# Nanobody edits against a bacterial metallopeptidase family protein

The target was a metallopeptidase family protein from bacteria.

Target sequence: MVKSRAKENGMPTRLRLNAAEFDGVVAQAIERLPEEIRGYLDNMMIAVRNRPSRSMLREVGLNKGDTLLGLFQGVPLVHRSVTAPPLYPDTIYLFQEPLEEVCNTIEELEEQIEITLVHEVAHFVGMTEERLTELGYG

Starting nanobody, numbered sequentially along the chain: QVQLVESGGGLVQAGGSLRLSCAASGFTFSIARMYWYRQAPGKEREWVAAIRIRDGSTEYADSVKGRFTISRDNAKNTVYLQMNSLKPEDTAVYYCYVVHSATYWGQGTQVTVSA

Here is the predicted structure of the unmutated complex.
């Protein structure tokens, strides 16, 4: 049964990890990814931040009260130019505090990180919903 | 653009039933976790029910167990909250909430249960 106590109105988050513990959960989530998804990550940076910056929130246009759990920053593969180098390495940001706030257990956090990575990779590579379904995410 | 559109709220007498709907778009529905929350006048927003869309597993707040049922229709990208045996204490604005790579709140639908 999925635990959802982090969604209870007004309750503080119950999950607080130090950086090493959080990085360990990220590593475990990456190990659970399908091989195709993990293959795309080999060419990207994964960066952990405490929370999304104000400029990151502005870029995605979220409503008041919404937040980001992850964010791809880079040029999608279908729009790459061989003559204009990218300004930044392709990076998926994971936002530790928002992720912890929506999860009650380590197992839930690991799964949520997996979901977040799949979502961001799928957008980056233009993966179809059909392919996501074949990988168990559809 | 993520959109969550709640509907089905209204005025009902105690003991009655309502079904709320949350139609979702702009994200991959099948991998989301979706929730109903509610906020009564003068109170903090509180969790009511949750569903993991991937496998359909559900969980409920103690105050609504046995009376409310959360369900999904993957073909319509919609989550429902069937509310039975309604009490005046269930009066609140009910919000749809989604978690995938971001979190999003719906705008809410009013439920009023009269004595």
């Amino acid at each position: 049964m999925v635990k959802s106590r982090a969604k209870e109105n007004g309750m503080p988050t119950r999950l607080r990890l130090n950086a090493a513990e959080f990085d360990g959960v990220v590593a475990q989530a990456i190990e659970r990814l399908p091989e195709e998804i993990r293959g795309y990550l080999d060419n990207m940076m994964i960066a952990v931040r405490n929370r999304p910056s104000r400029s990151m929130l502005r870029e995605v246009g979220l409503n008041k009260g919404d937040t980001l759990l992850g964010l791809f920053q880079g040029v999608p593969l279908v729009h790459r130019s061989v003559t204009a180098p990218p300004l930044y390495p392709d990076t998926i940001y994971l936002f530790q505090e928002p992720l912890e706030e929506v999860c009650n257990t380590i197992e839930e956090l690991e799964e949520q990180i997996e979901i977040t990575l799949v979502h961001e990779v799928a957008h980056f590579v233009g993966m179809t919903e059909e392919r996501l379904t074949e990988l168990g995410y559809g | 653009q993520v959109q969550l559109v709640e509907s089905g709220g209204g005025l009902v007498q105690a003991g009655g039933s309502l079904r709320l709907s949350c139609a979702a778009s702009g994200f991959t529905f099948s991998i989301a976790r979706m929730y109903w929350y509610r906020q009564a006048p003068g109170k903090e927003r509180e969790w009511v029910a949750a569903i993991r869309i991937r496998d359909g597993s559900t969980e409920y707040a103690d105050s609504v167990k046995g009376r409310f049922t959360i369900s999904r229709d993957n073909a319509k990208n919609t989550v429902y909250l069937q509310m039975n045996s309604l009490k005046p204490e269930d009066t609140a604005v009910y919000y749809c909430y989604v978690v995938h790579s971001a979190t999003y709140w719906g705008q809410g639908t009013q439920v009023t249960v009269s004595a």

All structures and effects on binding described here are estimates from computational modelling, and none was measured.

## The end of CDR3 and the CDR2 arginines

In the first trial, the Y104R variant was predicted to bind about as well as the starting design, which remained the baseline. The CDR3 tyrosine had rested against target L62 and D66. Arginine gave up L62 but added a salt bridge to D66 and a hydrogen bond to the backbone of target G61, while binder H100 lost contact with target H119. The gains and losses apparently cancelled.

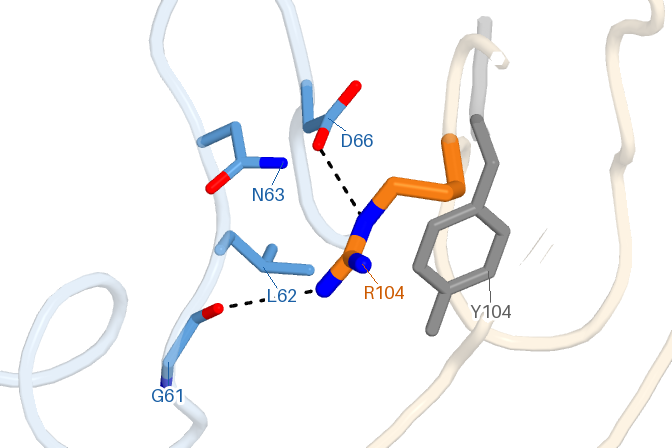
Y104R near target G61, L62 and D66, with the old side chain in gray, the new one in orange and target residues in blue. Throughout, dashed lines are the polar contacts of just the one model drawn; a bond that most other predictions lack is treated as absent in the text.

The R54Y mutant showed diminished binding in the model. This CDR2 arginine had hydrogen-bonded to the backbone of target G136 and lain against Y137, near the target's C-terminus. The variant could not be placed reliably, but a rigid, neutral ring may be a poor substitute for a flexible, positive hydrogen-bond donor.

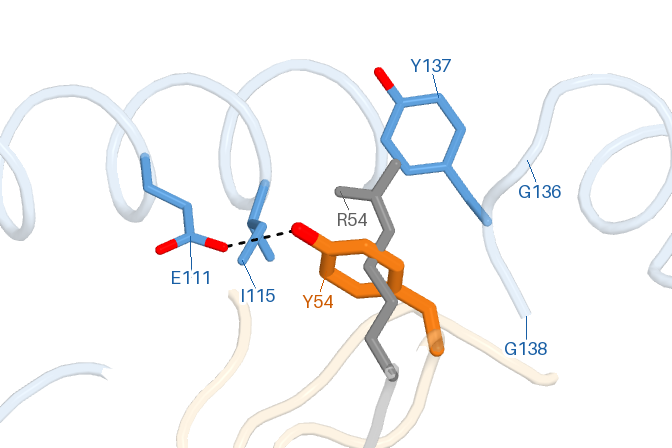
R54Y beside target E111, G136 and Y137.

Adding R52I was expected to weaken binding. Binder R52, also in CDR2, had leaned on target E111 and formed a salt bridge with it. No dependable pose emerged for the variant. Isoleucine cannot pair with a carboxylate, so loss of the salt bridge is a plausible cause.

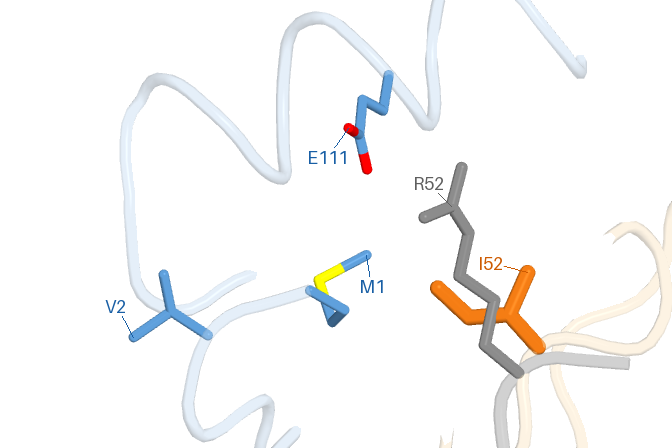
R52I with target M1, V2 and E111.

## Contacts across the three CDRs

The binder bearing S30Y+Y35I was predicted to bind far less well than the baseline. In CDR1, S30 had hydrogen-bonded to the backbone of target Y137 and G138, whereas binder Y35 had no consistent partner. The variant's placement was uncertain. A bulky ring may have crowded the target's C-terminus, or the edit at 35 may have disturbed the nanobody itself, and the trial could not separate these possibilities.

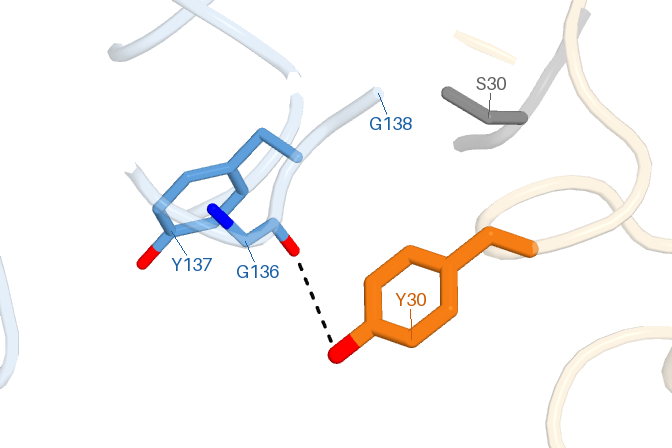
S30Y next to target G136, Y137 and G138.

The A102V variant probably bound less well, according to the model. The CDR3 alanine had sat against target L68, between binder residues that paired with the target's backbone. The variant gave no trustworthy pose, but a branched side chain may be too large for so close an approach.

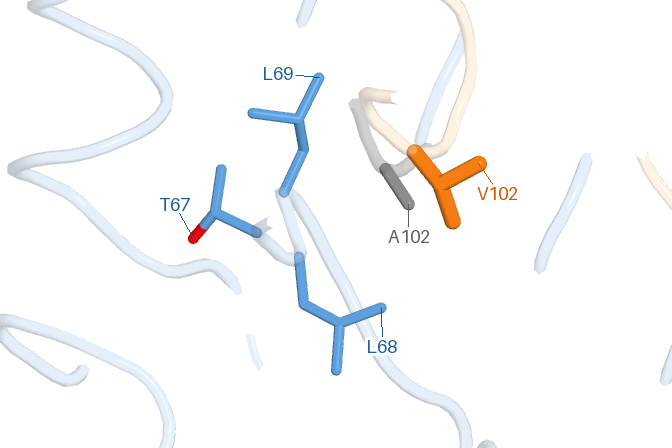
A102V alongside target T67, L68 and L69.

For the R54E mutant, computed binding was greatly diminished, and no reliable pose was found. Glutamate cannot donate the hydrogen bond that arginine had made to target G136, and it would bring negative charge near target E111. Repulsion could explain why it fared worse than tyrosine at this position.

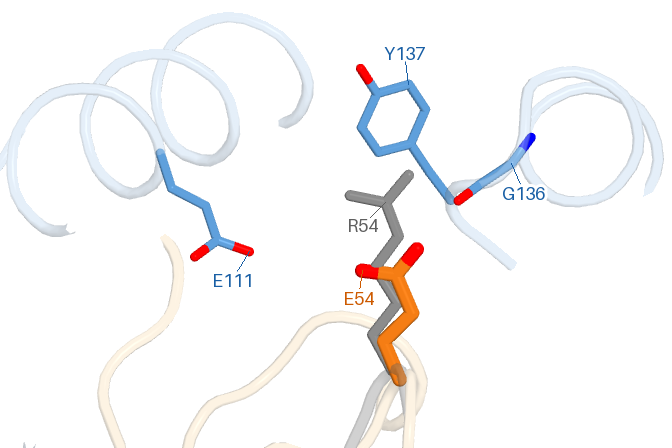
R54E laid onto the baseline pose, with target E111, G136 and Y137.

Adding V99I+T103V to CDR3 was predicted to make binding much weaker. Binder V99 had touched target V102 and Q112. Binder T103 had contacted target T67 and L69, hydrogen-bonding to the T67 backbone through both its main chain and its side chain. The edits added bulk at 99 and removed the hydroxyl at 103. Either could have been responsible, and the modelled complex was too uncertain to suggest which.

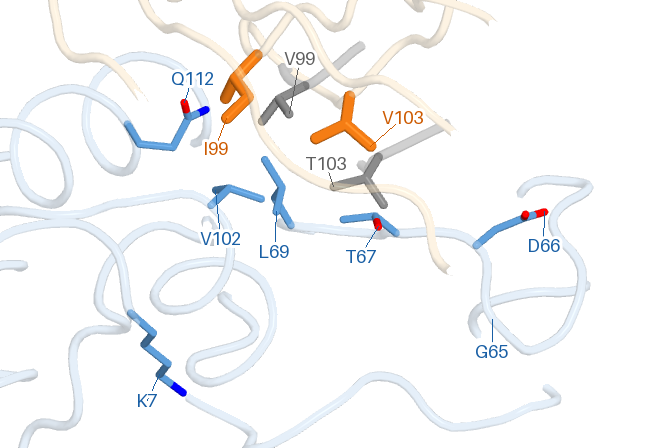
V99I+T103V among target T67, L69, V102 and Q112.

The binder bearing S101A was expected to hold the target about as well as the baseline, and the edit was not retained. The CDR3 serine had paired with the backbone of target L69 and G70, touched T116 and H119, and hydrogen-bonded to H119 and E120. Alanine kept only a contact with H119. The contacts did not explain why so large a loss cost so little.

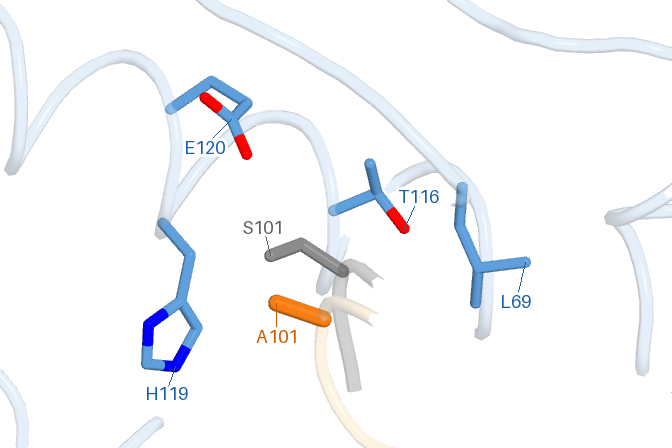
S101A facing target L69, T116, H119 and E120.

The I31V+R52P variant was predicted to bind less well and could not be positioned with confidence. In CDR1, I31 had nestled against target I115 and Y137, and valine offers less nonpolar surface. Proline at 52 removed the charge that had paired with target E111 and may have constrained CDR2. The result was consistent with R52I, although neither edit was isolated.

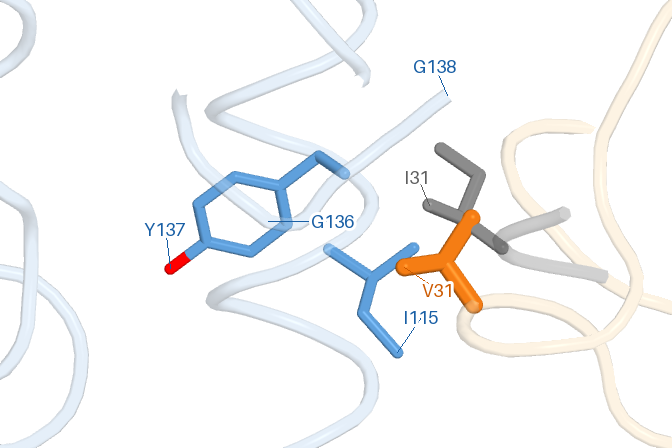
I31V near target I115, G136 and Y137.

## Around the target's H119 helix

The H100S mutant showed enhanced binding in the model and became the new baseline. The CDR3 histidine had lain against target H119, with its backbone hydrogen-bonded to target Q112 and T116. Serine kept only the bond to Q112. Elsewhere, binder R54 gained a salt bridge to target E111, while binder S30 and S101 lost hydrogen bonds to target Y137 and E120, respectively. The smaller residue may have eased the fit against the helix, but the contacts alone did not account for the gain.

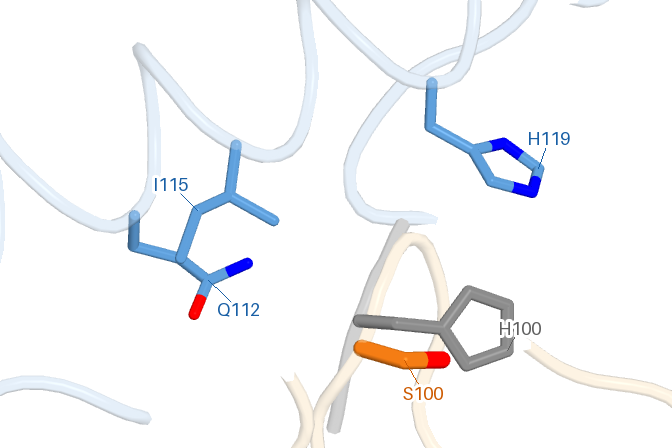
H100S beside target Q112, I115 and H119.

Adding T28Y+S30G to CDR1 was predicted to make binding much tighter, and both edits joined H100S in the baseline. Binder T28 had only grazed the target. Tyrosine settled among target H119, A122, H123, M127, E129 and L132 and hydrogen-bonded to the backbone of A122 and M127. Glycine at 30 gave up the serine's hold on target G138.

The backbone of binder F29 also gained a hydrogen bond to target E129, and binder S101 recovered its bond to target E120, although binder T103 no longer packed against target T67. This partly nonpolar pocket seemed well suited to an aromatic ring with a polar tip. Glycine may have helped the loop adjust, however, and neither edit was tested alone.

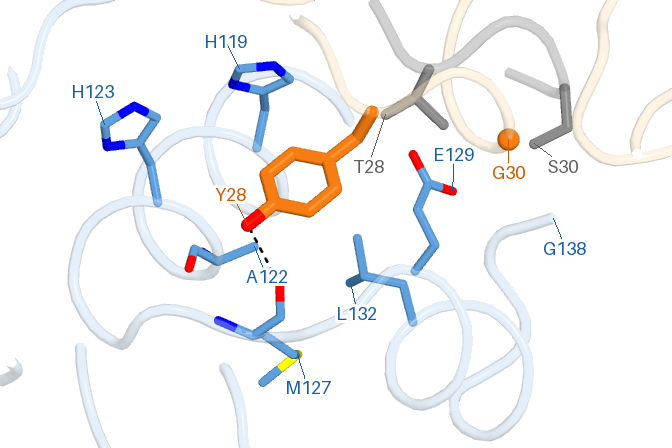
T28Y+S30G with target H119, A122, H123, M127, L132 and G138.

The binder bearing I31H was computed to bind far less well than the new baseline. Isoleucine had fitted against target I115, H119 and Y137. Histidine lost H119 and formed a hydrogen bond to the backbone of target G136. At the same time, binder R54 lost its contacts with target G136 and Y137, and binder F29 lost its bond to target E129. The polar ring appeared to displace R54 while suiting this nonpolar patch poorly.

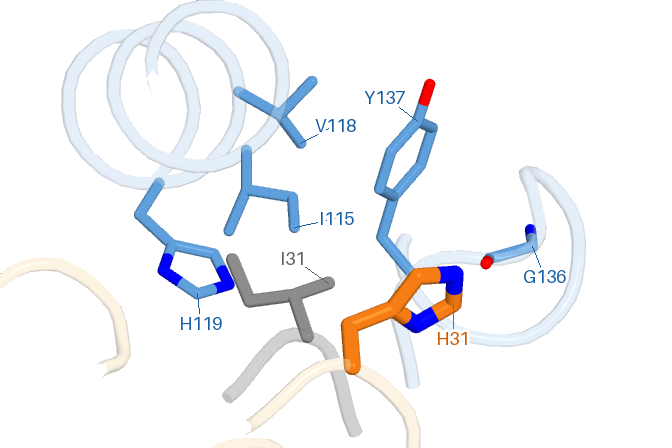
I31H among target I115, H119, G136 and Y137.

## The flanks of the interface

The T103R+Y104H variant was predicted to bind less well. Arginine kept the main-chain pairing with target T67 but lost the threonine's side-chain bond to it. It extended to target P98, E101 and V102, hydrogen-bonding to the P98 backbone and forming a salt bridge with E101, but it also came close to the positive target R51. Histidine exchanged the tyrosine's contact with target L62 for packing and a hydrogen bond at D66. Charge repulsion, the lost hydroxyl or the loss of L62 may have outweighed the new contacts.

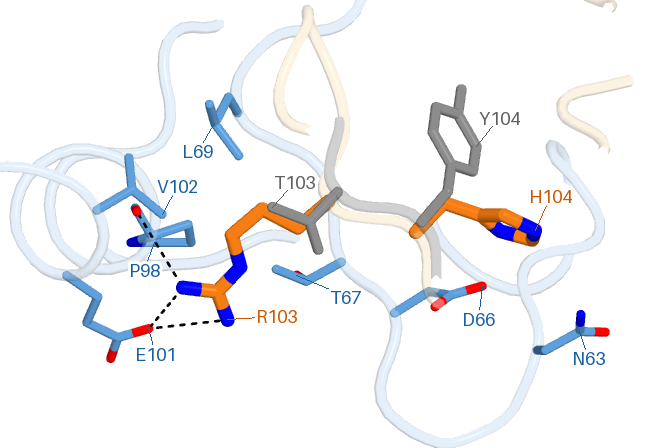
T103R+Y104H near target D66, T67, P98 and E101.

For the Y104D mutant, predicted binding was greatly diminished, and the pose was unreliable. Tyrosine had rested on target L62, whereas aspartate would place a short, negative side chain near target D66. Since arginine had been tolerated here in an earlier baseline, charge was a likelier cause than loss of the ring alone.

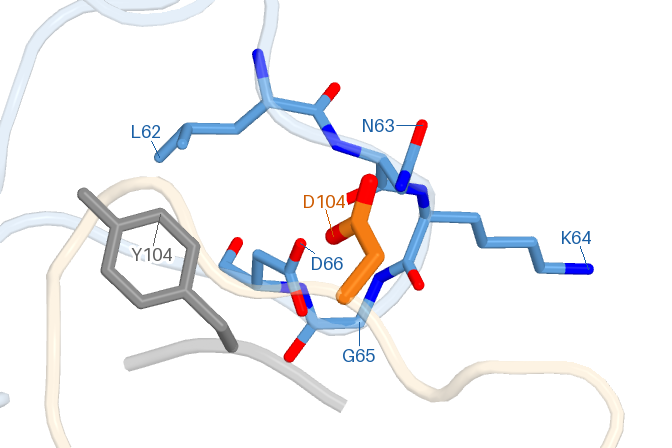
Y104D laid onto the baseline pose, with target L62, G65 and D66.

Adding A50L in CDR2 was expected to leave binding about the same, and the baseline was kept. Alanine had only brushed target M1, and leucine found no consistent partner. Binder R52 switched its salt bridge from target E111 to E108, apparently an even exchange.

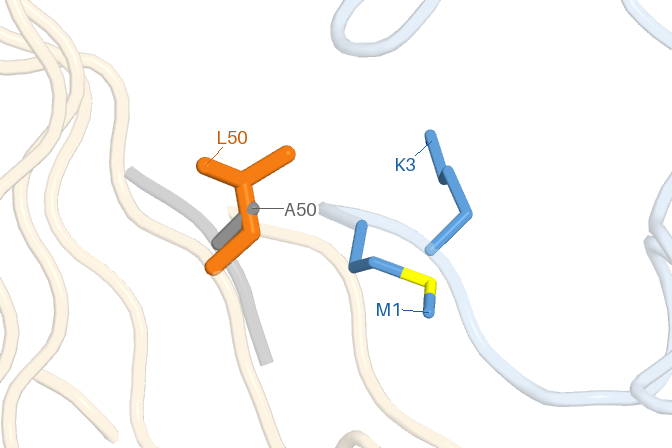
A50L near target M1 and K3.

The binder bearing F27I+Y104E was predicted to hold the target less well than the baseline. In CDR1, F27 had lightly touched target H119 and E129, and isoleucine kept only a faint contact with E129. Glutamate at 104 left target L62 and lay against the like-charged D66, while binder T103 regained packing on target T67. Repulsion would agree with the Y104D result, although F27I may also have contributed.

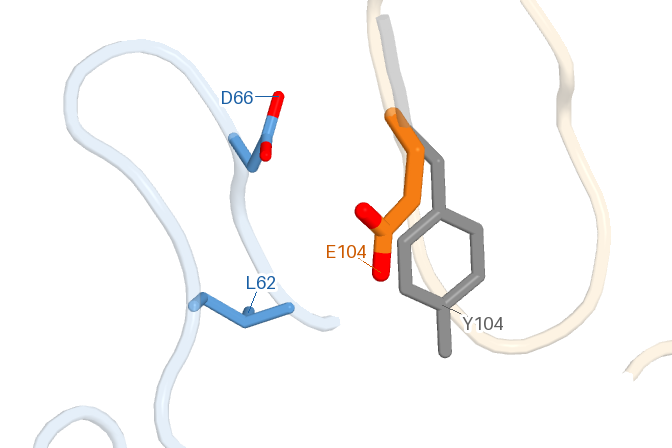
Y104E beside target L62 and D66.

The Y28N+G30Q variant was computed to bind far less well, and its pose shifted. Asparagine left the pocket that tyrosine had filled and hydrogen-bonded to the backbone of target Y137, while glutamine touched target G138. Binder F29 lost its bond to target E129, and binder S101 lost those to target G70 and E120. Added packing of binder T103 and Y104 on target T67 and D66 evidently did not compensate. The result supported the value of Y28 and G30 as a pair, again without separating them.

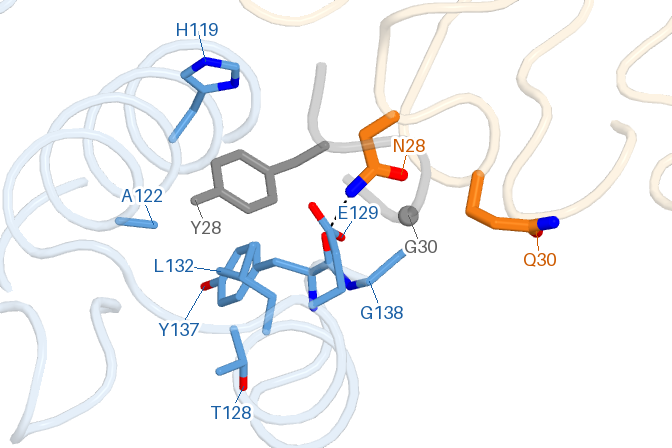
Y28N+G30Q with target H119, A122, E129, Y137 and G138.

## What the target wants from a binder

The best design carried T28Y+S30G+H100S. It was predicted to bind far better than the starting nanobody, with moderate confidence in the modelled interface.

Final sequence: QVQLVESGGGLVQAGGSLRLSCAASGFYFGIARMYWYRQAPGKEREWVAAIRIRDGSTEYADSVKGRFTISRDNAKNTVYLQMNSLKPEDTAVYYCYVVSSATYWGQGTQVTVSA

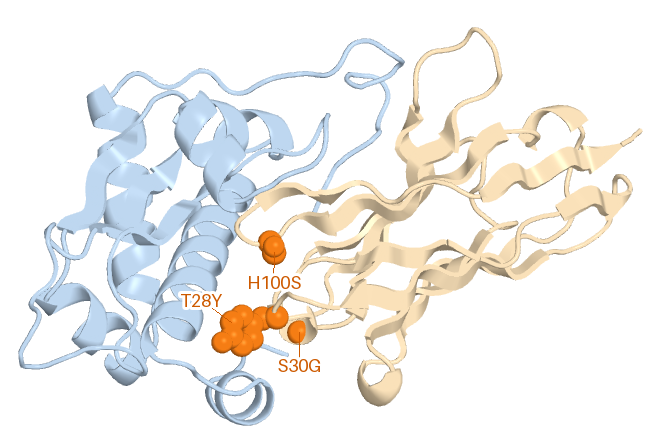
The whole final complex, with the target in pale blue, the binder in pale orange and the side chains that differ from the start as orange spheres.

In CDR1, the predictions favored tyrosine at 28, filling the pocket lined by target A122, H123, M127 and L132, together with glycine at 30. Position 31 was best served by isoleucine against target I115, H119 and Y137, and histidine there was strongly disfavored. Larger residues at 30 fared badly, though only in combination with other edits.

In CDR2, the predictions favored arginine at both 52 and 54, the first pairing with target E111 and the second reaching G136 and Y137. Every replacement tried at either position accompanied weaker predicted binding. Binder R33 and E59 added salt bridges to target E111 and K3 in the final model, but neither was edited.

In CDR3, the predictions favored small residues along the stretch that pairs with the target's backbone from T67 to G70: serine at 100, serine or alanine at 101, and alanine at 102. Threonine at 103 was not bettered. Position 104 accepted tyrosine or arginine beside target D66. Overall, the predictions argued against acidic side chains at 54 and 104, extra bulk at 102, and treating new contacts as a sign of improvement in themselves.